# Substitutions at a nanobody interface with pyrimidine/purine nucleoside phosphorylase

Target sequence: MSQFENVTIIKKANVYYDGKVTSRSILFQDGSKKTLGILMPGQYDFGTDEKEIMEILDGELLVKLPGQEVWSEIKGGQSFEVPAKSRFQMDVKKISDYCCSYIQNS

Starting nanobody: QVQLVESGGGVVQPGRSLRLSCAASGSSFLINEMGWYRQAPGKQRELVASINHDFRIPNYADSVKGRFTISRDNSKNTMYLQMNSLKPEDTAVYYCYATVYVIDSSGLVEEYDYWGQGTQVTVSS

Modelled complex:
Amino acid sequence: MSQFENVTIIKKANVYYDGKVTSRSILFQDGSKKTLGILMPGQYDFGTDEKEIMEILDGELLVKLPGQEVWSEIKGGQSFEVPAKSRFQMDVKKISDYCCSYIQNS
Amino acid sequence: QVQLVESGGGVVQPGRSLRLSCAASGSSFLINEMGWYRQAPGKQRELVASINHDFRIPNYADSVKGRFTISRDNSKNTMYLQMNSLKPEDTAVYYCYATVYVIDSSGLVEEYDYWGQGTQVTVSS
């Protein structure tokens, strides 16, 4: 789907890495959360609380997932999962548009 | 309503360590960010460290970088500040804070800051 319906959008942006990573939080009626944001070119280290699904709507980056020795190439239209309670790294090559889903396991 | 309870403050000699804890409790809230501020007598309250919920990106004041580490234990809804190599300049009341989103009955989202009562940290010989 290219759109969300019946959601609450938190107006104030989340800003990380001096503005190189941004998002806005989207709250769904079922209590779930997603974020929509922009990754500027650069290198980043992120941690997870919940399991996350990173959907790259447009752009190009490399990701190093927990427990992997190699970087995987991700382009617009692709996605990847990150386990809960872990860390992952991204090397963003082009401005990337993303949706992050926070997945509750209980 | 969100309630924050700090613990772990005390009196220590320079060069020693302390670990502060902040337990969050309450209902119907989404935590956006948690962190620590401190206030020494006669000074303004200043940010020490924070960590966001989403990507868990820590942020530190320059004066504590490399000495303090912020972390969270998701299973206990608890945040920690590990304070190493303490200096007399670190003497202050340390306050836990959290920024949360609360959805009211009409569907409006409000952002609120909640603060703990503070815990005294004293570094002296």

The site on the target, pyrimidine/purine nucleoside phosphorylase, lay mostly on β-strands. It comprised an aromatic region around Y16, F46 and Y98, polar residues including S23, K33 and T35, an acidic loop at D49 and E50, and a hydrophobic patch at I10 and L27. The starting nanobody met the first three mainly through CDR2 and the last through CDR3.

All structures were generated by a model, and effects on binding were predicted by scoring those structures, without experimental measurement. Each variant was compared with its parent, the best design up to that point, and its substitutions were carried forward only where stated.

## CDR2 and the neighbouring CDR3 loop

The first variant carried F55L/R56K in CDR2. Binder F55 had rested against target Y16, F46, E52, M54, Y98 and C100, with a backbone hydrogen bond to G47, while binder R56 lay along target G47, T48 and D49. The variant scored below the parent and could not be placed reliably. Leucine may have filled the aromatic region less well than phenylalanine, although the two substitutions were not separated.

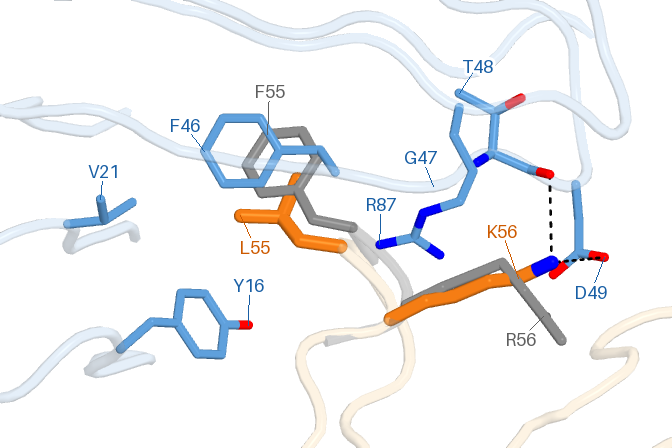
F55L/R56K, with old side chains in gray, new ones in orange, and target residues including Y16, F46, G47 and D49 in blue. The close-ups each come from a single predicted structure, whose polar contacts are dashed; only those that persist from model to model count as bonds in the text.

D54V/I57D replaced an aspartate that formed a salt bridge with target K33 and touched Y102, and an isoleucine that lay against target Y16, Y17 and F46. Predicted affinity fell sharply, and no dependable binding geometry emerged. Losing the ion pair or setting a charge among three aromatic rings could each have been costly.

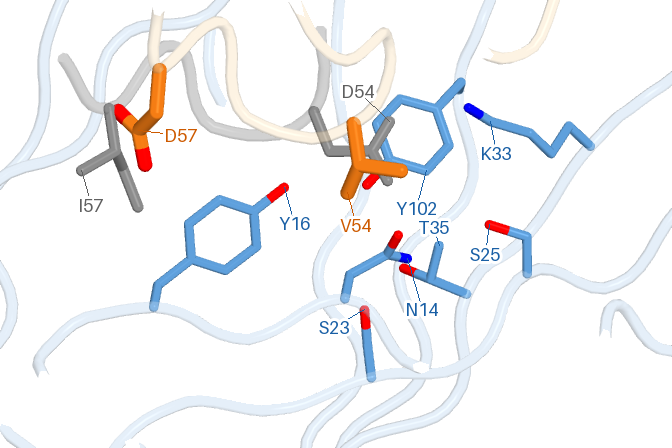
D54V/I57D near target residues including Y16, K33 and Y102.

In CDR3, V100P altered a valine that had no persistent contact with the target. The substitution was predicted to be very harmful, leaving the nanobody's position uncertain. Proline restricts the backbone and removes an amide hydrogen, so it may have distorted the loop that presented the adjacent binder Y101.

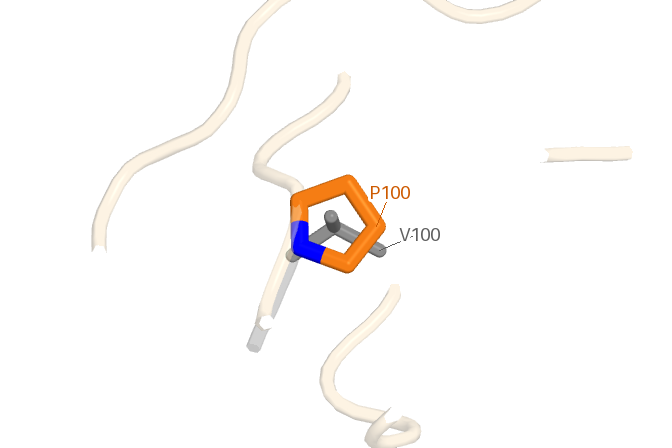
V100P laid onto the parent's pose, with no target residue close enough to be drawn.

D54T/I57T put threonine in place of both the aspartate paired with target K33 and the isoleucine beside target Y16, Y17 and F46. This was a much poorer predicted binder, with no well-defined complex. A small polar side chain supplies neither a negative charge nor isoleucine's hydrophobic surface, and either deficit may have mattered.

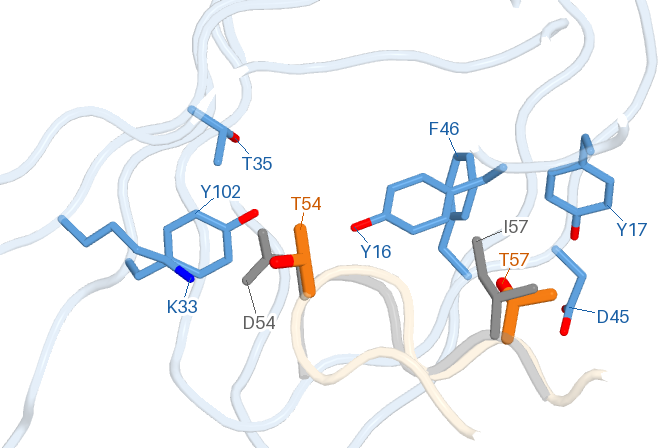
D54T/I57T laid onto the parent's pose, near target Y16, Y17, K33 and F46.

D54E/E111V lengthened the acidic side chain next to target K33 and Y102, and replaced a CDR3 glutamate that only grazed target K12. The modelled interaction became stronger, and the variant became the parent. Binder E54 exchanged the salt bridge for hydrogen bonds to target Y16, S23, T35 and Y98, while binder V111 lightly touched target I10. Target K33 now bonded to binder N32 and H53, although binder F55 lost contact with target Y16. The extra methylene probably brought the carboxylate within reach of a cluster of hydroxyl groups.

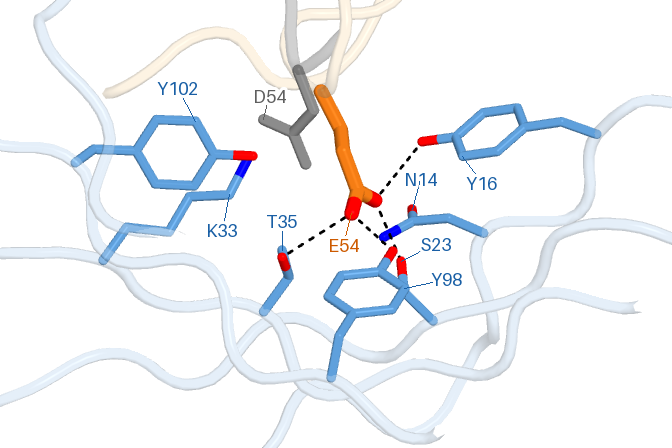
D54E among target residues including Y16, S23, K33, T35 and Y98.

R56K/Y101N involved both loops. The arginine had formed a salt bridge with target D49 and a hydrogen bond to the T48 backbone; the tyrosine had covered target I10, S25 and L27 and bonded to S25. The variant scored far below the parent, without a convincing placement. Asparagine would be expected to leave much of the hydrophobic patch uncovered, but the lysine may also have contributed.

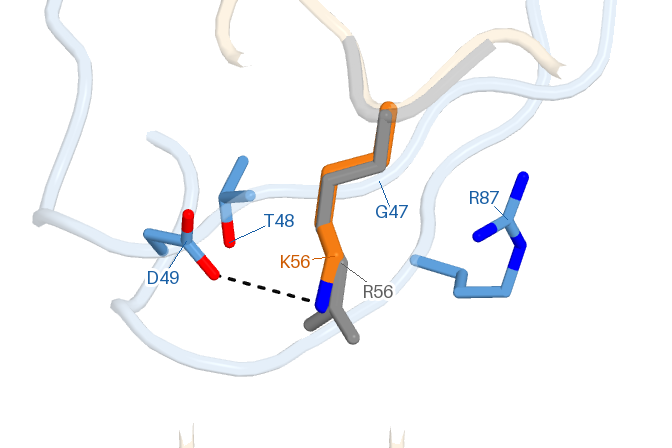
R56K beside target G47, T48, D49 and R87.

## The hydroxyl cluster and the aromatic region

E54D restored the original aspartate, shortening the side chain bonded to target Y16, S23, T35 and Y98 while leaving binder V111 in place. Predicted affinity fell. The aspartate returned to target K33 and Y102 and bonded to N14, but no longer reached the four hydroxyls. Because this reversion isolated binder position 54, it supported a benefit from glutamate itself.

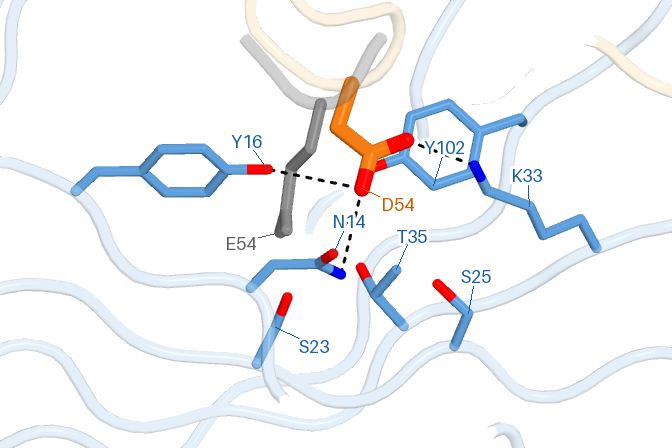
E54D with target residues including N14, Y16, K33, T35 and Y102.

E54W/R56F introduced aromatic rings in place of the glutamate in the hydroxyl cluster and the arginine paired with target D49. The modelled interaction became much weaker, and no reliable pose was found. Tryptophan was probably too bulky for this polar site and could not accept hydrogen bonds as a carboxylate does, though the phenylalanine's share was unknown.

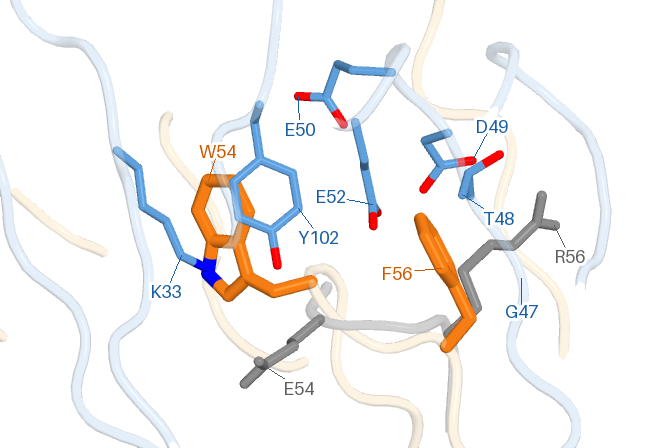
E54W/R56F laid onto the parent's pose, near target K33, T48, D49 and Y102.

F55I/I57M exchanged two hydrophobic residues, the first in contact with target F46, M54, F88 and Y98 and the second with target Y16, Y17 and F46. The result was a poorer predicted binder. Binder I55 kept the backbone bond to target G47 but otherwise touched only Y16 and F46, and binder M57 lost target F46. Hydrophobicity alone thus appeared insufficient, with size and shape likely determining how well the region was filled.

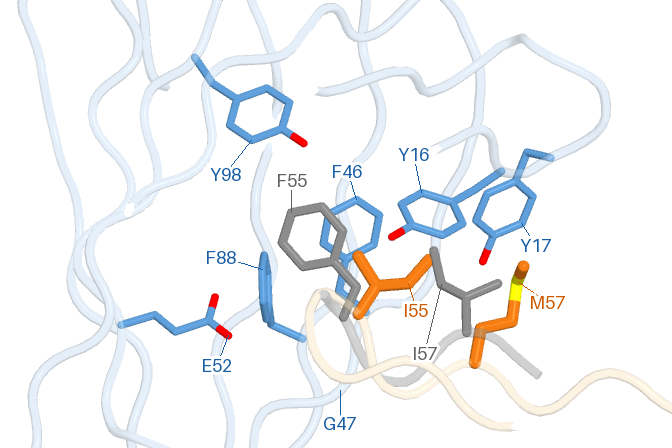
F55I/I57M against target residues including Y16, Y17, F46, F88 and Y98.

L30H/F55Y changed a CDR1 leucine that brushed target G31 and added a hydroxyl to the ring seated among target F46, M54, F88 and Y98. The pair was predicted to be harmful. The nanobody adopted a different pose, in which neither new residue held a steady contact. The original site may have lacked room for the hydroxyl, but the histidine was not tested separately.

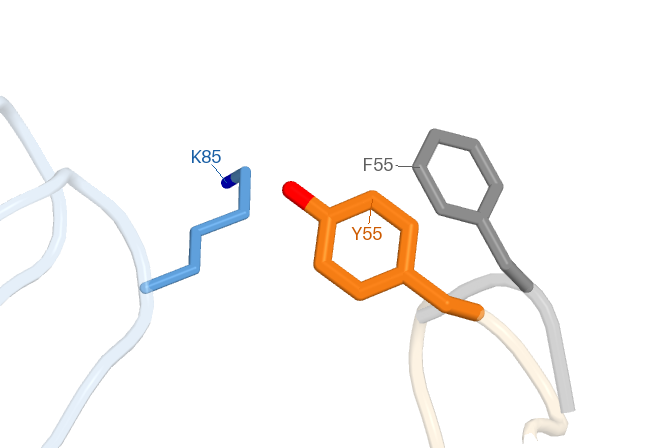
F55Y near target K85, with the parent laid onto the new pose.

## The acidic loop and the margins of the site

H53Y/R56L replaced a histidine that was hydrogen-bonded to target K33 and E50, together with the arginine that engaged target G47, T48 and D49. Predicted affinity dropped steeply, and the binding mode was unresolved. Several polar contacts were at stake at once, so this variant alone could not assign the loss to either position.

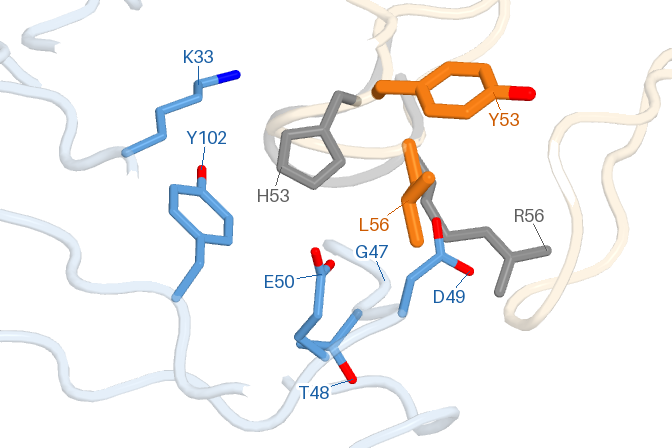
H53Y/R56L laid onto the parent's pose, near target K33, T48, D49 and E50.

N52A shortened a binder asparagine that leaned on target Y16. The variant scored above the parent and replaced it. Alanine retained the same contact, so the contacts did not explain the gain. One possibility is that the amide, which made no hydrogen bond to the target in this parent, had been costly to bury.

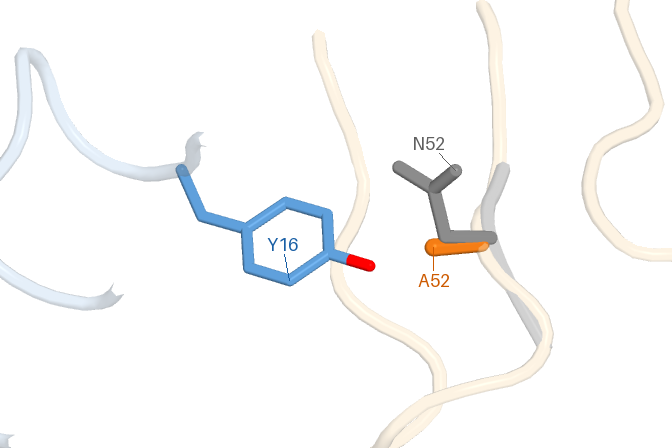
N52A beside target Y16.

H53Y was then made alone, at the histidine that bridged target K33 and E50 and touched Y102. The modelled interaction weakened. Tyrosine kept a bond to target E50 and lay against D49 and Y102, but target K33 lost its bonds to both this position and binder N32. The compact imidazole, able to donate and accept through separate nitrogens, probably fitted better between the opposite charges.

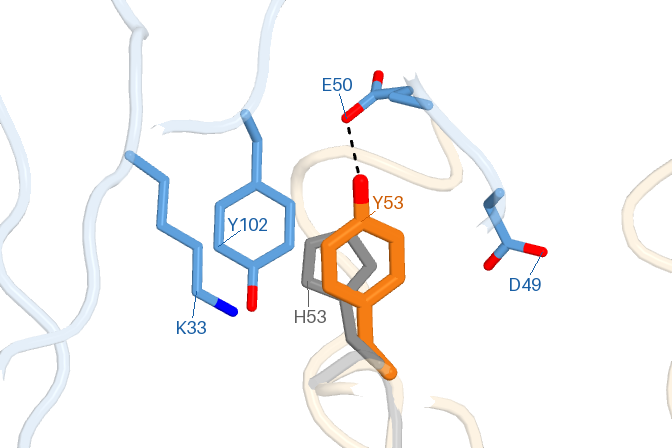
H53Y with target K33, D49, E50 and Y102.

G107Q added a side chain to a CDR3 glycine that made only glancing contact with target T8. It was predicted to be harmless but of no clear benefit, and the parent was retained. Glutamine reached target Q29, a contact presumably too peripheral to contribute much.

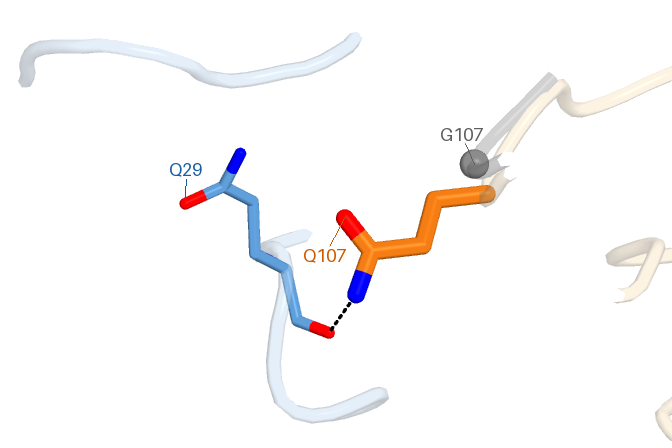
G107Q beside target Q29.

R56L/T99I changed a CDR3 threonine with no regular target contact and the arginine lying along target G47, T48 and D49. That arginine paired with D49 but also approached the positively charged target R87. Predicted affinity rose, and both substitutions were carried forward. Leucine stayed against target G47 and T48, while binder I99 made no steady contact. Relief of charge repulsion may have offset the lost salt bridge, or isoleucine may have stabilized CDR3. Either way, the salt bridge was dispensable in this background.

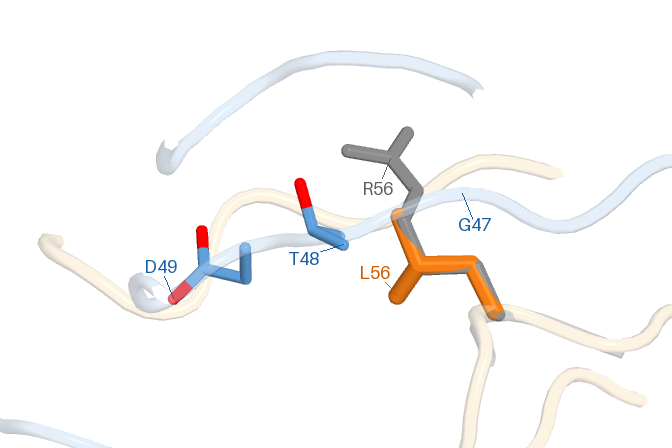
R56L along target G47, T48 and D49.

## CDR1, CDR3 and the edge of CDR2

N32P removed a CDR1 amide that was hydrogen-bonded to target N14 and K33. The variant was a far poorer predicted binder and had no trustworthy pose. Proline could replace neither side-chain bond and may also have bent the loop away from its previous shape.

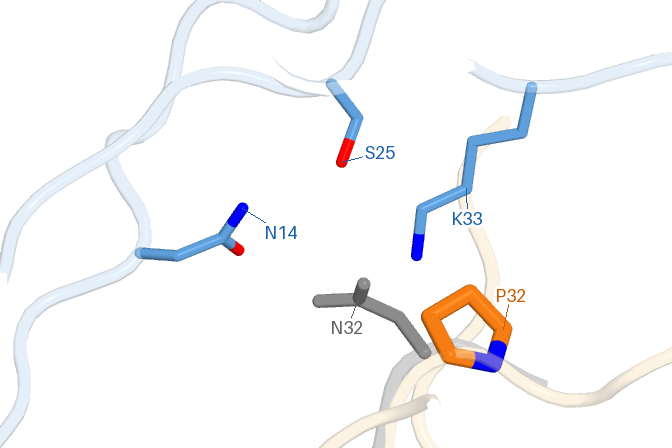
N32P laid onto the parent's pose, with target N14, S25 and K33.

Y112L replaced a CDR3 tyrosine that had no lasting contact with the target. It scored far below the parent. Leucine made no steady contact either, and framework D73 of the binder lost both its salt bridge to target K85 and its proximity to the like-charged D49. These changes hardly accounted for so large a loss, and the tyrosine may instead have supported the loop's conformation.

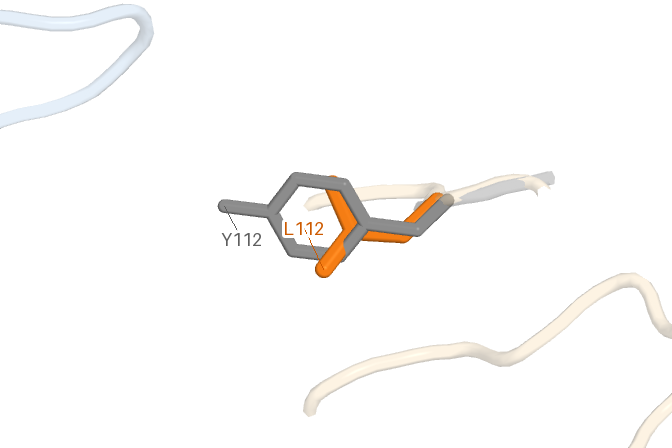
Y112L with the parent laid onto the new pose and no target residue close enough to be drawn.

Y101W enlarged the binder ring that covered target I10, S25 and L27 and bonded to S25. Predicted affinity declined. Tryptophan kept all three neighbours and reached target K33, and new contacts appeared elsewhere, including a salt bridge from binder R72 to target D49. However, the S25 hydrogen bond disappeared, as did the links from binder N32 to target N14 and binder D73 to target K85. The larger ring seemed to gain surface at the expense of well-placed polar contacts.

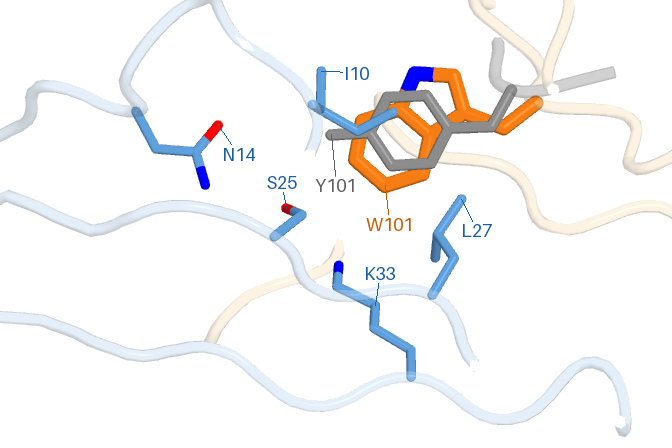
Y101W with target I10, N14, S25, L27 and K33.

P58T exchanged a CDR2 proline that just reached target Y17. The modelled interaction was essentially unchanged, and the parent was kept. Threonine had no consistent target contact, suggesting that neither the proline ring nor its light contact contributed much.

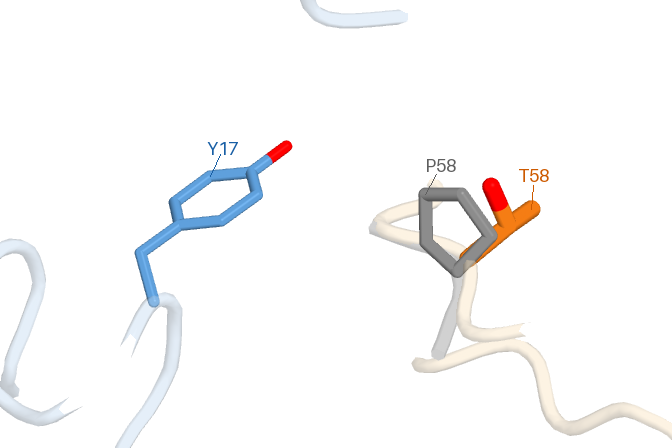
P58T near target Y17.

## The interface as a whole

The best design carried N52A/D54E/R56L/T99I/E111V. It was a far better predicted binder than the starting nanobody, and its interface was modelled with confidence.

Final sequence: QVQLVESGGGVVQPGRSLRLSCAASGSSFLINEMGWYRQAPGKQRELVASIAHEFLIPNYADSVKGRFTISRDNSKNTMYLQMNSLKPEDTAVYYCYAIVYVIDSSGLVEVYDYWGQGTQVTVSS

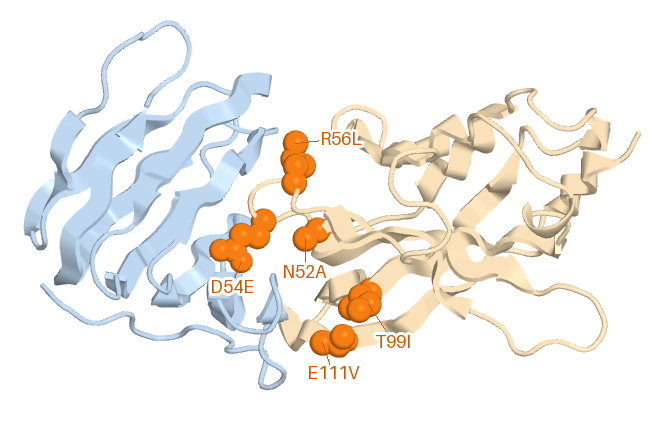
The final complex, with the target in pale blue, the binder in pale orange and side chains that differ from the start as orange spheres.

The predictions favored an interface centered on CDR2. Binder position 54 was best served by glutamate, long enough to bond to target S23, T35 and Y98, and position 55 by phenylalanine, seated among target F46, M54, F88 and Y98. Histidine suited binder position 53, between target K33 and E50, and alanine improved on asparagine at binder position 52. Binder I57 and L56 supplied nonpolar packing, although their positions were only ever varied alongside others.

Outside CDR2, the predictions favored binder N32 as a polar partner for target N14 and K33, and binder Y101 as a ring that covered target I10 and L27 while bonding to S25. Binder V109 and V111 added nonpolar contact at the same patch, whereas positions 58 and 107 each tolerated the one substitution tried.

The models disfavored larger rings at binder positions 53 and 101, proline at 32 or 100, and combinations that removed the acid at 54, replaced F55 or made 57 polar. They also favored preserving binder V100 and Y112, where the absence of steady target contact did not mean that substitution was harmless.